# A nanobody against an integron gene cassette protein

The nanobody covered a face of a Streptomyces integron gene cassette protein where strands bearing hydrophobic side chains were bordered by loops rich in acidic residues. Every structure and binding outcome described here was computed, and none was measured.

Target sequence: MATYLALFDDSSTPCRIEPSALTPVLQDIWADTVIDPTIRSEARGFTWSFQTSCGSAETYLHTDGTCLYIDAALTDAAQIACIFRDCVPGSIEVIFCDQGYNFDLVITPDTTPAELIGKADALP

Starting nanobody sequence: QLQLVESGGGLVQAGGSMRLSCAASGTFSFRAMGWHRQAPGKQRELVAKILFKIPFYDDSVKGRFTISRDNTKNTVYLQMNSLKVEDTAVYYCAARLRGDDNTYYWGQGTQVTVSS

The predicted pose of the binder on its target:
């Protein structure tokens, strides 16, 4: 079950993210990244698994390429969300939220992981 | 100017079903639409929200309520099944526009009463 999501809407400007845009960036940061290309559900169209300093992490891409599900500690999830933002054209709004929907935050092209962490931690 | 208009509320027996609708005026592009509720003497709380096409539910309604969205009509729906007396509240439609980071828009609310 994902803890966080990073997502955008493609209805105004068609856009989909392919796993090939994310895989090399994730592997550069977490060299032990294991990929599973098996479509297991609409939400789990392609999966990456790796170890961080915070523990096990998993992220998976919706089959339509518009939503990245992130099962990781906030520190890692914020970093992964910013990586996803960088793959999406700057004119398209990208949202970072938790599964419980306690917050939703815009990720701009200039937004840093530290800014996301700070904004998410400031919310009750 | 944005207006949110709820419909579908009323009185229903416990175990029954009800469907709420909320239509948005104009040609606005929405990031999220959803439903909050406020029971007598309680704080307003999230019931369900749909962010683009991804639904989110409060644990108290998961499995019983279903949110859906018709973008061609700028309308959000809440299908409420297996209703409980505890679901009695005023239900408010809420929306956030695309491109506006901090503004929530609210409807006037519709009463849902679940009787035993």
């Amino acid at each position: 079950m994902a803890t966080y999501l990073a997502l955008f809407d493609d209805s105004s400007t068609p856009c989909r993210i392919e796993p090939s845009a994310l895989t090399p960036v994730l592997q550069d940061i977490w060299a032990d990244t294991v990929i599973d290309p098996t479509i297991r559900s609409e939400a789990r169209g392609f999966t990456w698994s790796f170890q961080t300093s915070c523990g096990s992490a998993e992220t998976y891409l919706h089959t339509d390429g518009t939503c990245l599900y992130i099962d990781a500690a906030l520190t890692d999830a914020a970093q992964i969300a910013c990586i996803f933002r960088d793959c999406v054209p700057g004119s398209i709004e990208v949202i970072f939220c938790d599964q419980g929907y306690n917050f939703d935050l815009v990720i701009t092209p200039d937004t840093t992981p530290a800014e996301l962490i700070g904004k998410a931690d400031a919310l009750p | 100017q944005l207006q949110l208009v709820e419909s579908g509320g009323g009185l229903v027996q416990a175990g029954g079903s009800m469907r709420l609708s909320c239509a948005a005026s104009g040609t606005f592009s929405f990031r999220a639409m959803g439903w909050h509720r406020q029971a007598p003497g309680k704080q307003r709380e999230l019931v369900a929200k749909i962010l683009f096409k991804i639904p989110f539910y409060d644990d108290s309604v998961k499995g019983r309520f279903t949110i859906s969205r018709d973008n061609t009509k700028n309308t959000v729906y809440l299908q409420m099944n297996s209703l409980k007396v505890e679901d009695t509240a005023v239900y408010y439609c809420a929306a956030r526009l695309r491109g506006d980071d901090n503004t929530y828009y609210w409807g006037q609310g519709t009463q849902v009463t679940v009787s035993s």

Residues were numbered sequentially along each chain, without an antibody scheme. Each step made one change to the parent sequence, the best design up to that point.

## CDR3 and CDR1 along the target's loops

The first step was R98Y, in CDR3, where the arginine lay against the target's D9 and formed a salt bridge with it. Compared with the parent sequence, the predicted outcome was a wash, and the change was not kept. The tyrosine still touched D9 and hydrogen bonded to it, so one polar contact may have stood in for another.

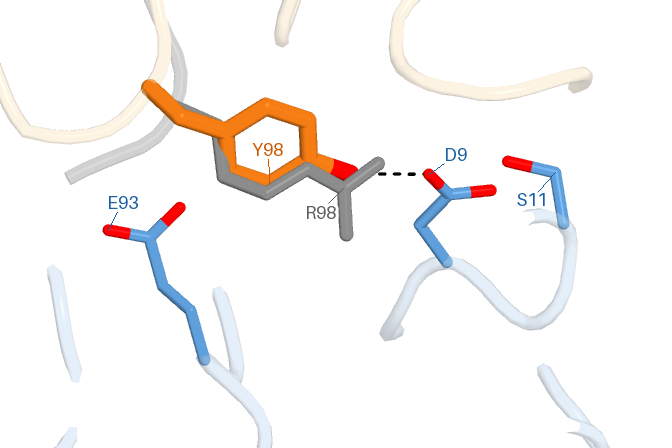
R98Y near target D9, S11 and E93, with the old side chain in gray, the new one in orange and target residues in blue. Dashes in these pictures mark polar contacts in a single prediction; the text counts only contacts that most of the models share.

Y104D replaced a CDR3 tyrosine that only grazed the target's Y101. Carrying it, the modelled complex appeared more stable, and this variant became the parent sequence. The aspartate made no lasting contact with the target, so its contacts did not explain the gain.

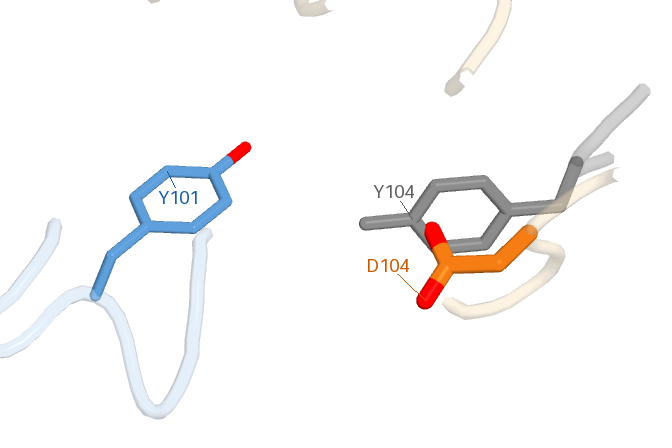
The binder's Y104D beside target Y101.

R31I altered a CDR1 arginine that formed salt bridges with the target's E93 and D104 and rested on its I95. The predicted interaction was undermined, and arginine stayed. Isoleucine only brushed E93 and I95, and the backbone hydrogen bond from binder G99 to target E93 disappeared. A new salt bridge from binder K53 to target D10 apparently could not offset these losses.

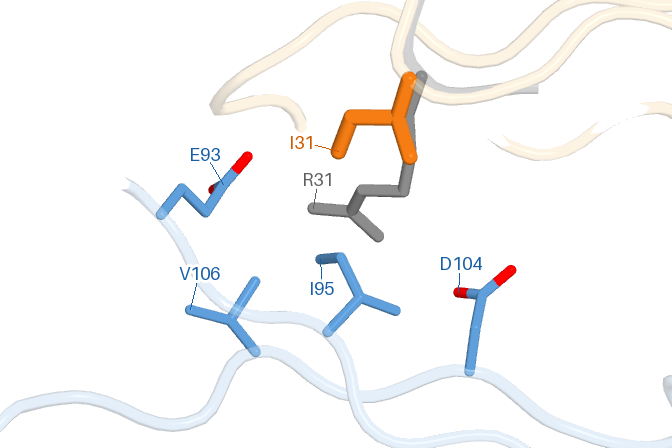
R31I among target E93, I95, D104 and V106.

R98Y was then tried in the sequence carrying Y104D, again replacing the arginine paired with target D9. So edited, the binder was predicted to bind more strongly, and R98Y+Y104D became the parent sequence. This tyrosine leaned on target E93, while binder D101 gained contact with target L105 and a salt bridge to target K119. The effect of R98Y thus depended on its background, perhaps because the two changes together let CDR3 settle differently.

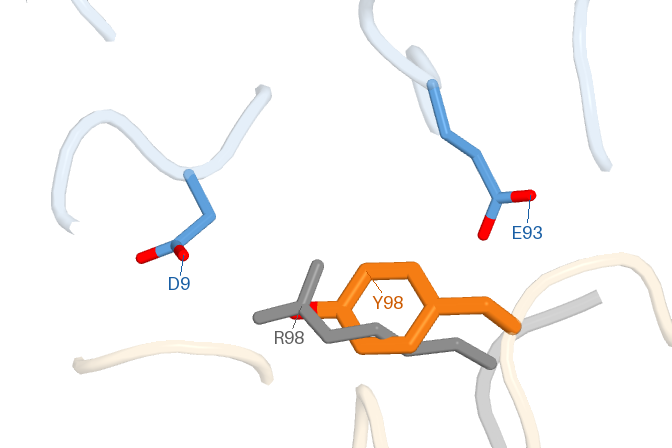
R98Y with target D9 and E93.

## The aromatic contact at the end of CDR2

F56Y added a hydroxyl to a CDR2 ring that sat against the target's L5, C97, Q99 and Y101. Predicted binding came out about even with the parent sequence, which was retained. The tyrosine touched target Q99, G100 and Y101 but left L5 and C97. Binder K49 and I54 gained contacts while L51, Y98 and G99 lost some, and these shifts may have cancelled.

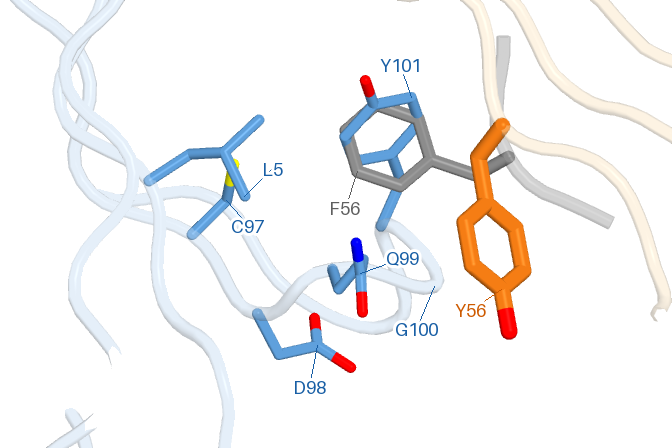
F56Y beside target L5 and the stretch from C97 to Y101.

F56V put a small branched side chain in place of the same ring. With valine, the modelled complex appeared far less stable, and the change was dropped. Of the ring's four target partners only Q99 remained, and binder L51, G99 and D101 each lost a contact. Valine was probably too short to span a patch that either aromatic ring could reach across.

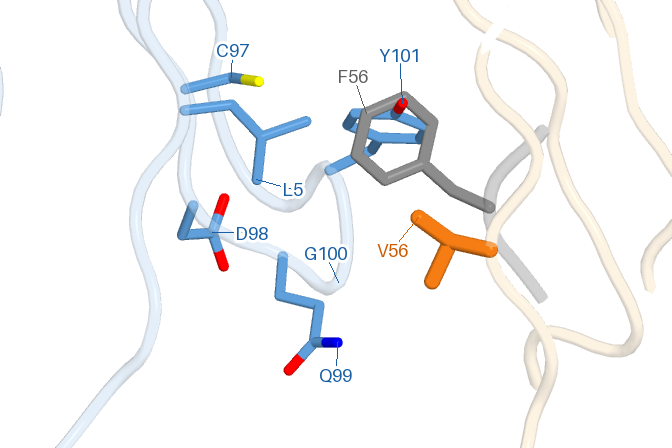
F56V beside target L5 and the stretch from C97 to Y101.

## Charged contacts beside the strands

D101G removed a CDR3 side chain that touched the target's L105, hydrogen bonded to the backbone of its V106 and formed a salt bridge with K119 in a target helix. The change severely undermined the predicted interaction and was discarded. Glycine held no steady contact, although binder Y98 gained a hydrogen bond to target D9. The loop had probably lost an anchor, and may also have become more flexible.

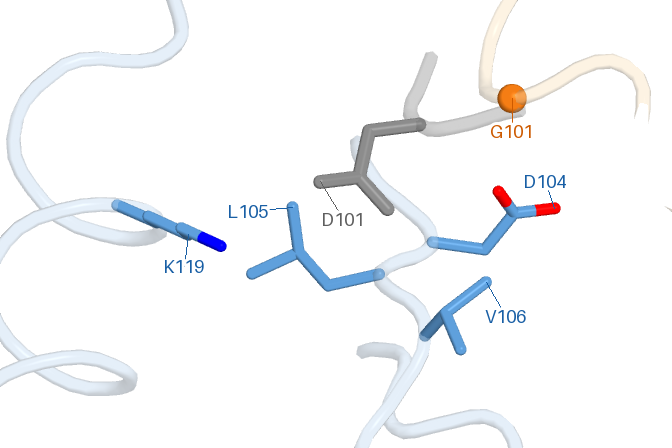
The binder's D101G with target D104, L105, V106 and K119.

R31Y exchanged the arginine that bridged target E93 and D104 for an aromatic residue. This binder was expected to bind far less strongly, so the parent sequence stood. Tyrosine lay against target I95 and D104 and hydrogen bonded to the latter, but both salt bridges were gone, as was the bond from binder G99 to target E93. Taken with R31I, this suggested that the two acids called for a positive charge.

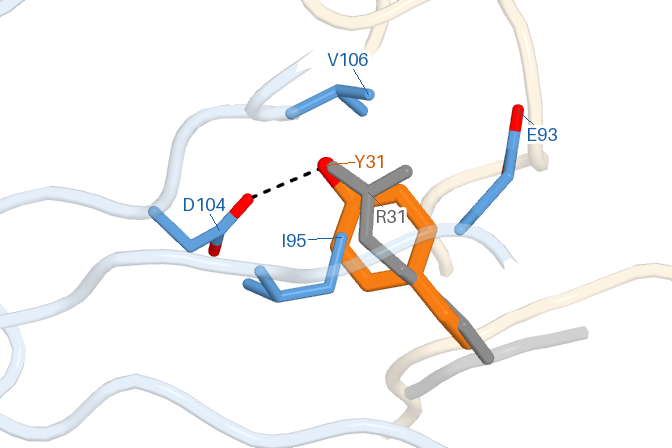
R31Y among target E93, I95, D104 and V106.

## The hydrophobic patch and its border

L51I rearranged a CDR2 side chain that contacted the target's L7, I95 and Y101. Against the parent sequence, the predicted outcome was a large loss, and leucine was kept. Isoleucine retained L7 and Y101 but missed I95, and binder F56 came away from target C97 and Y101. Since the two residues are isomers, shape was the likely cause: branching nearer the backbone may have disturbed the neighbouring packing.

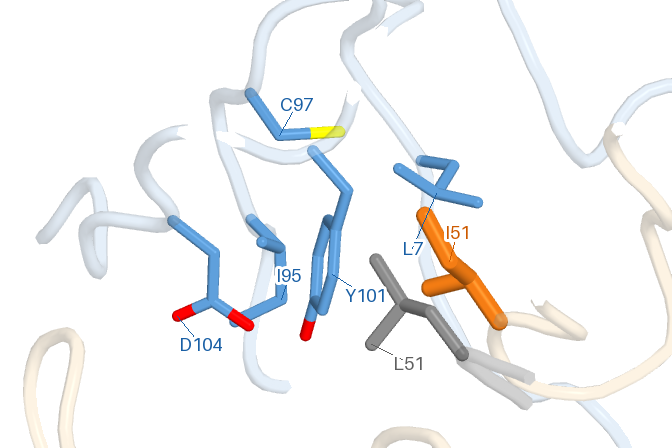
L51I with target L7, I95, C97, Y101 and D104.

F52N replaced the adjacent CDR2 ring, which lay across the target's L7, F8, D9 and I95. The modelled complex appeared much less stable with asparagine, which was not carried forward. Only the D9 contact survived, and binder L51 also lost target I95. A small polar amide was presumably a poor cover for this largely nonpolar surface.

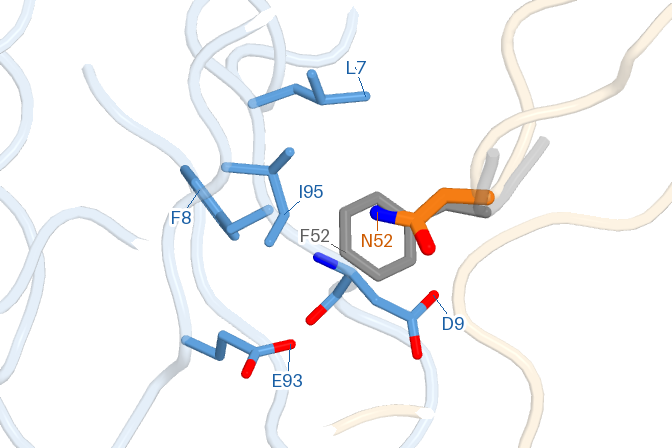
F52N with target L7, F8, D9, E93 and I95.

Y98V shortened the CDR3 residue that leaned on target E93. Due to this change, the predicted interaction was weakened, and tyrosine stayed. Valine scarcely reached E93, and binder D101 lost target L105 and K119, the contacts that had arrived with the tyrosine. This supported the idea that position 98 helped to place the rest of the loop.

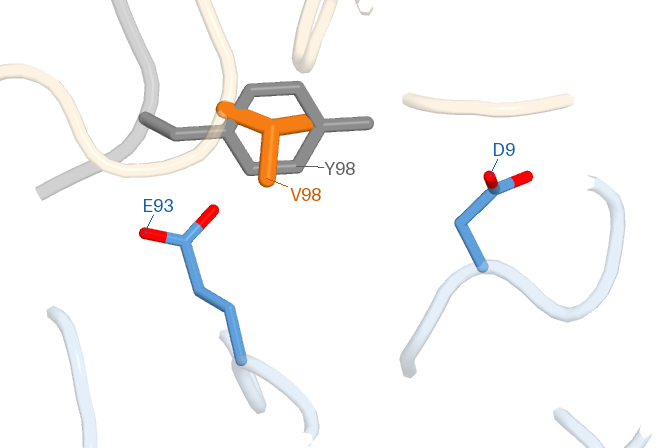
Y98V near target D9 and E93.

F52L substituted an aliphatic side chain for the ring covering target L7, F8, D9 and I95. The edited binder was predicted to bind far more weakly and was set aside. Leucine kept the first three contacts but fell short of I95, while binder Y98 moved from target E93 to D9. Hydrophobicity alone seemed insufficient without the ring's reach and flat shape.

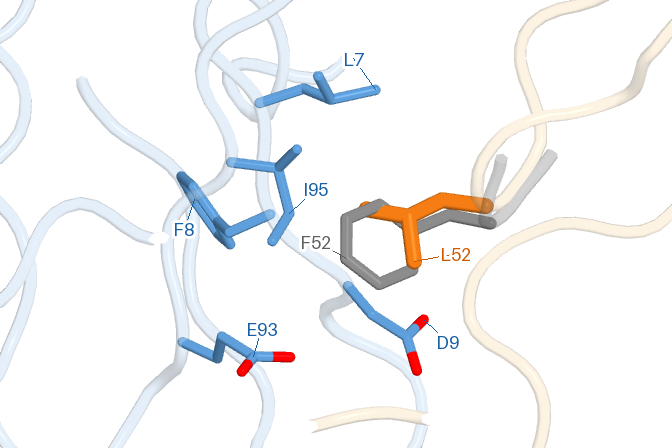
F52L with target L7, F8, D9, E93 and I95.

## CDR3 near the target's strand and helix

D101L placed a nonpolar residue of similar shape where the binder's aspartate engaged target L105, V106 and K119. The computed result was a loss relative to the parent sequence, which remained in place. Leucine found no stable partner, and binder R31 lost its salt bridge to target D104. The likely problem was that leucine's side chain could neither accept a hydrogen bond nor pair with lysine.

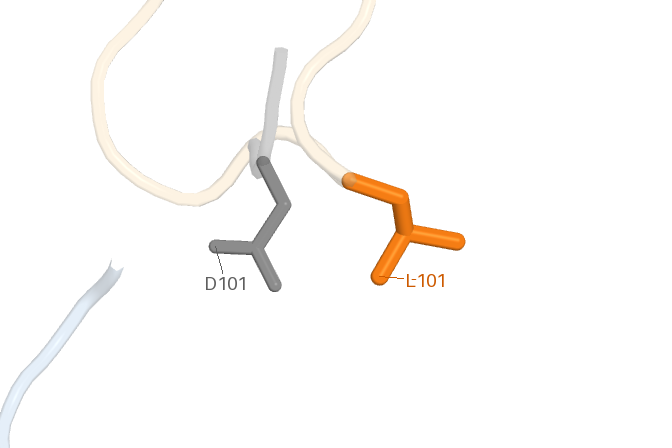
D101L, with the old binder laid onto the new pose and no target residue close enough to draw.

D101Y replaced the same aspartate, with its three target partners, by a large side chain able to hydrogen bond. Carrying it, the modelled complex appeared less stable, and it was not adopted. The new tyrosine merely skimmed target D104, and binder Y98 and G99 both lost their contacts with target E93. All three replacements at this position pointed to a need for the short, negatively charged side chain.

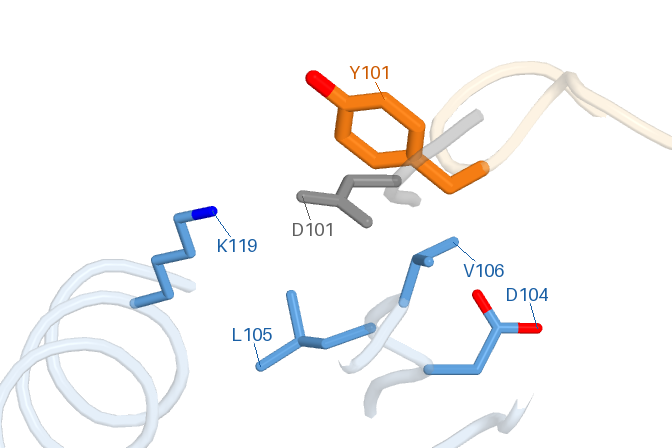
The binder's D101Y with target D104, L105, V106 and K119.

N102R changed the next CDR3 residue, which hydrogen bonded to the backbone of target D104 and touched target L123. The predicted interaction was essentially undisturbed, and the parent sequence was kept. Arginine made no persistent contact, so the asparagine's contacts apparently contributed little in this background.

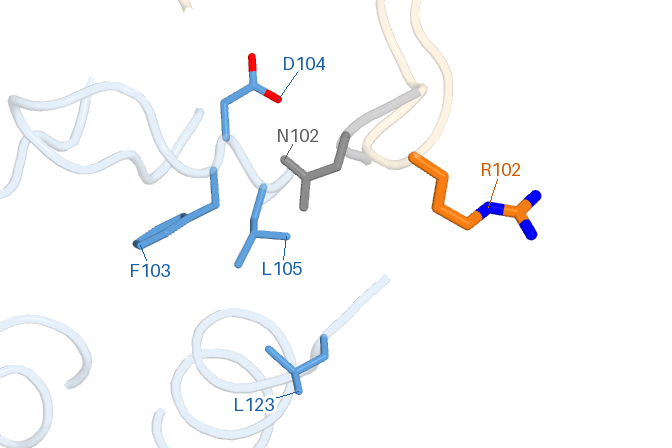
N102R near target F103, D104, L105 and L123.

## Phenylalanines in CDR2 and CDR1

F52R brought a positive charge to the position whose ring covered target L7, F8, D9 and I95. With this change the binder was expected to bind far less strongly, and phenylalanine stayed. The variant could not be placed reliably on the target, so no new contacts could be assigned. A charged group plausibly suited the nonpolar patch poorly, despite the acids nearby.

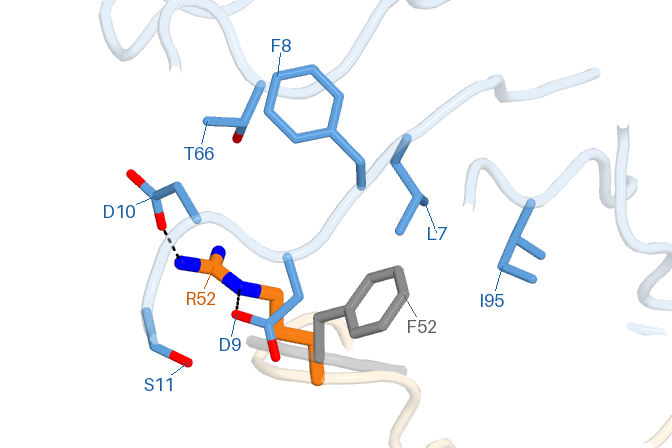
F52R with target L7, F8, D9, D10, S11, T66 and I95.

F30I replaced a CDR1 ring that had no steady contact with the target. The predicted outcome was a large gain over the parent sequence, and the change was kept. Isoleucine had no steady contact either, but binder R96 now rested on target Y101, and binder N102 gained a backbone hydrogen bond to target D104. The effect was presumably indirect, perhaps through the seating of the loops, though the contacts did not reveal how.

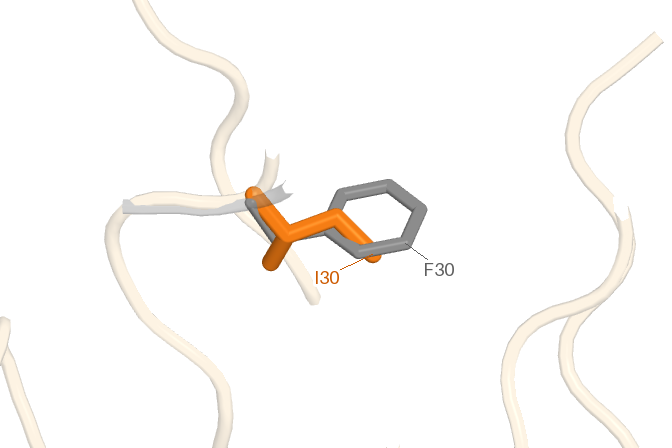
F30I, with no target residue close enough to draw.

## The whole interface

The best design overall carried F30I+R98Y+Y104D. Its predicted binding was far better than that of the starting nanobody, and its interface was modelled with confidence.

Final sequence: QLQLVESGGGLVQAGGSMRLSCAASGTFSIRAMGWHRQAPGKQRELVAKILFKIPFYDDSVKGRFTISRDNTKNTVYLQMNSLKVEDTAVYYCAARLYGDDNTDYWGQGTQVTVSS

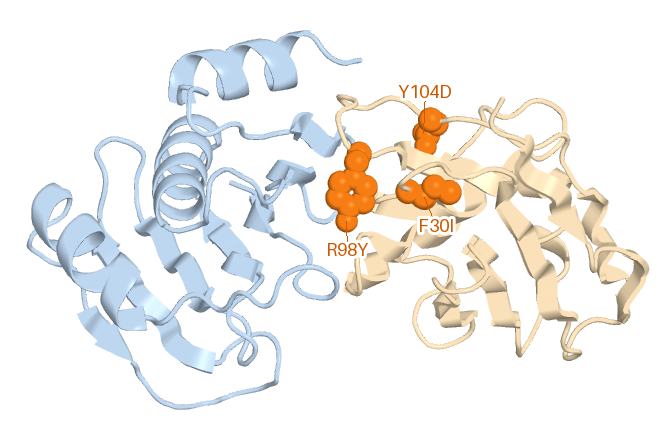
The final complex, with the target in pale blue, the binder in pale orange and the side chains changed by F30I+R98Y+Y104D as orange spheres.

The predictions favored a closely fitted hydrophobic centre in CDR2: leucine at 51 and phenylalanine at 52 over the target's L7 and I95, and an aromatic ring at 56 against its Q99 and Y101. Around that centre they favored matched charges, with arginine at binder position 31 bridging target E93 and D104, and aspartate at binder position 101 meeting target K119 and the V106 backbone. They also preferred isoleucine at binder position 30 and aspartate at 104, neither in steady contact with the target, and tyrosine at 98 once that aspartate was present.

By the same predictions, the binder changes to avoid were valine at 56 or 98, branching near the backbone at 51, loss of the ring at 52, and removal of the charge at 31 or 101.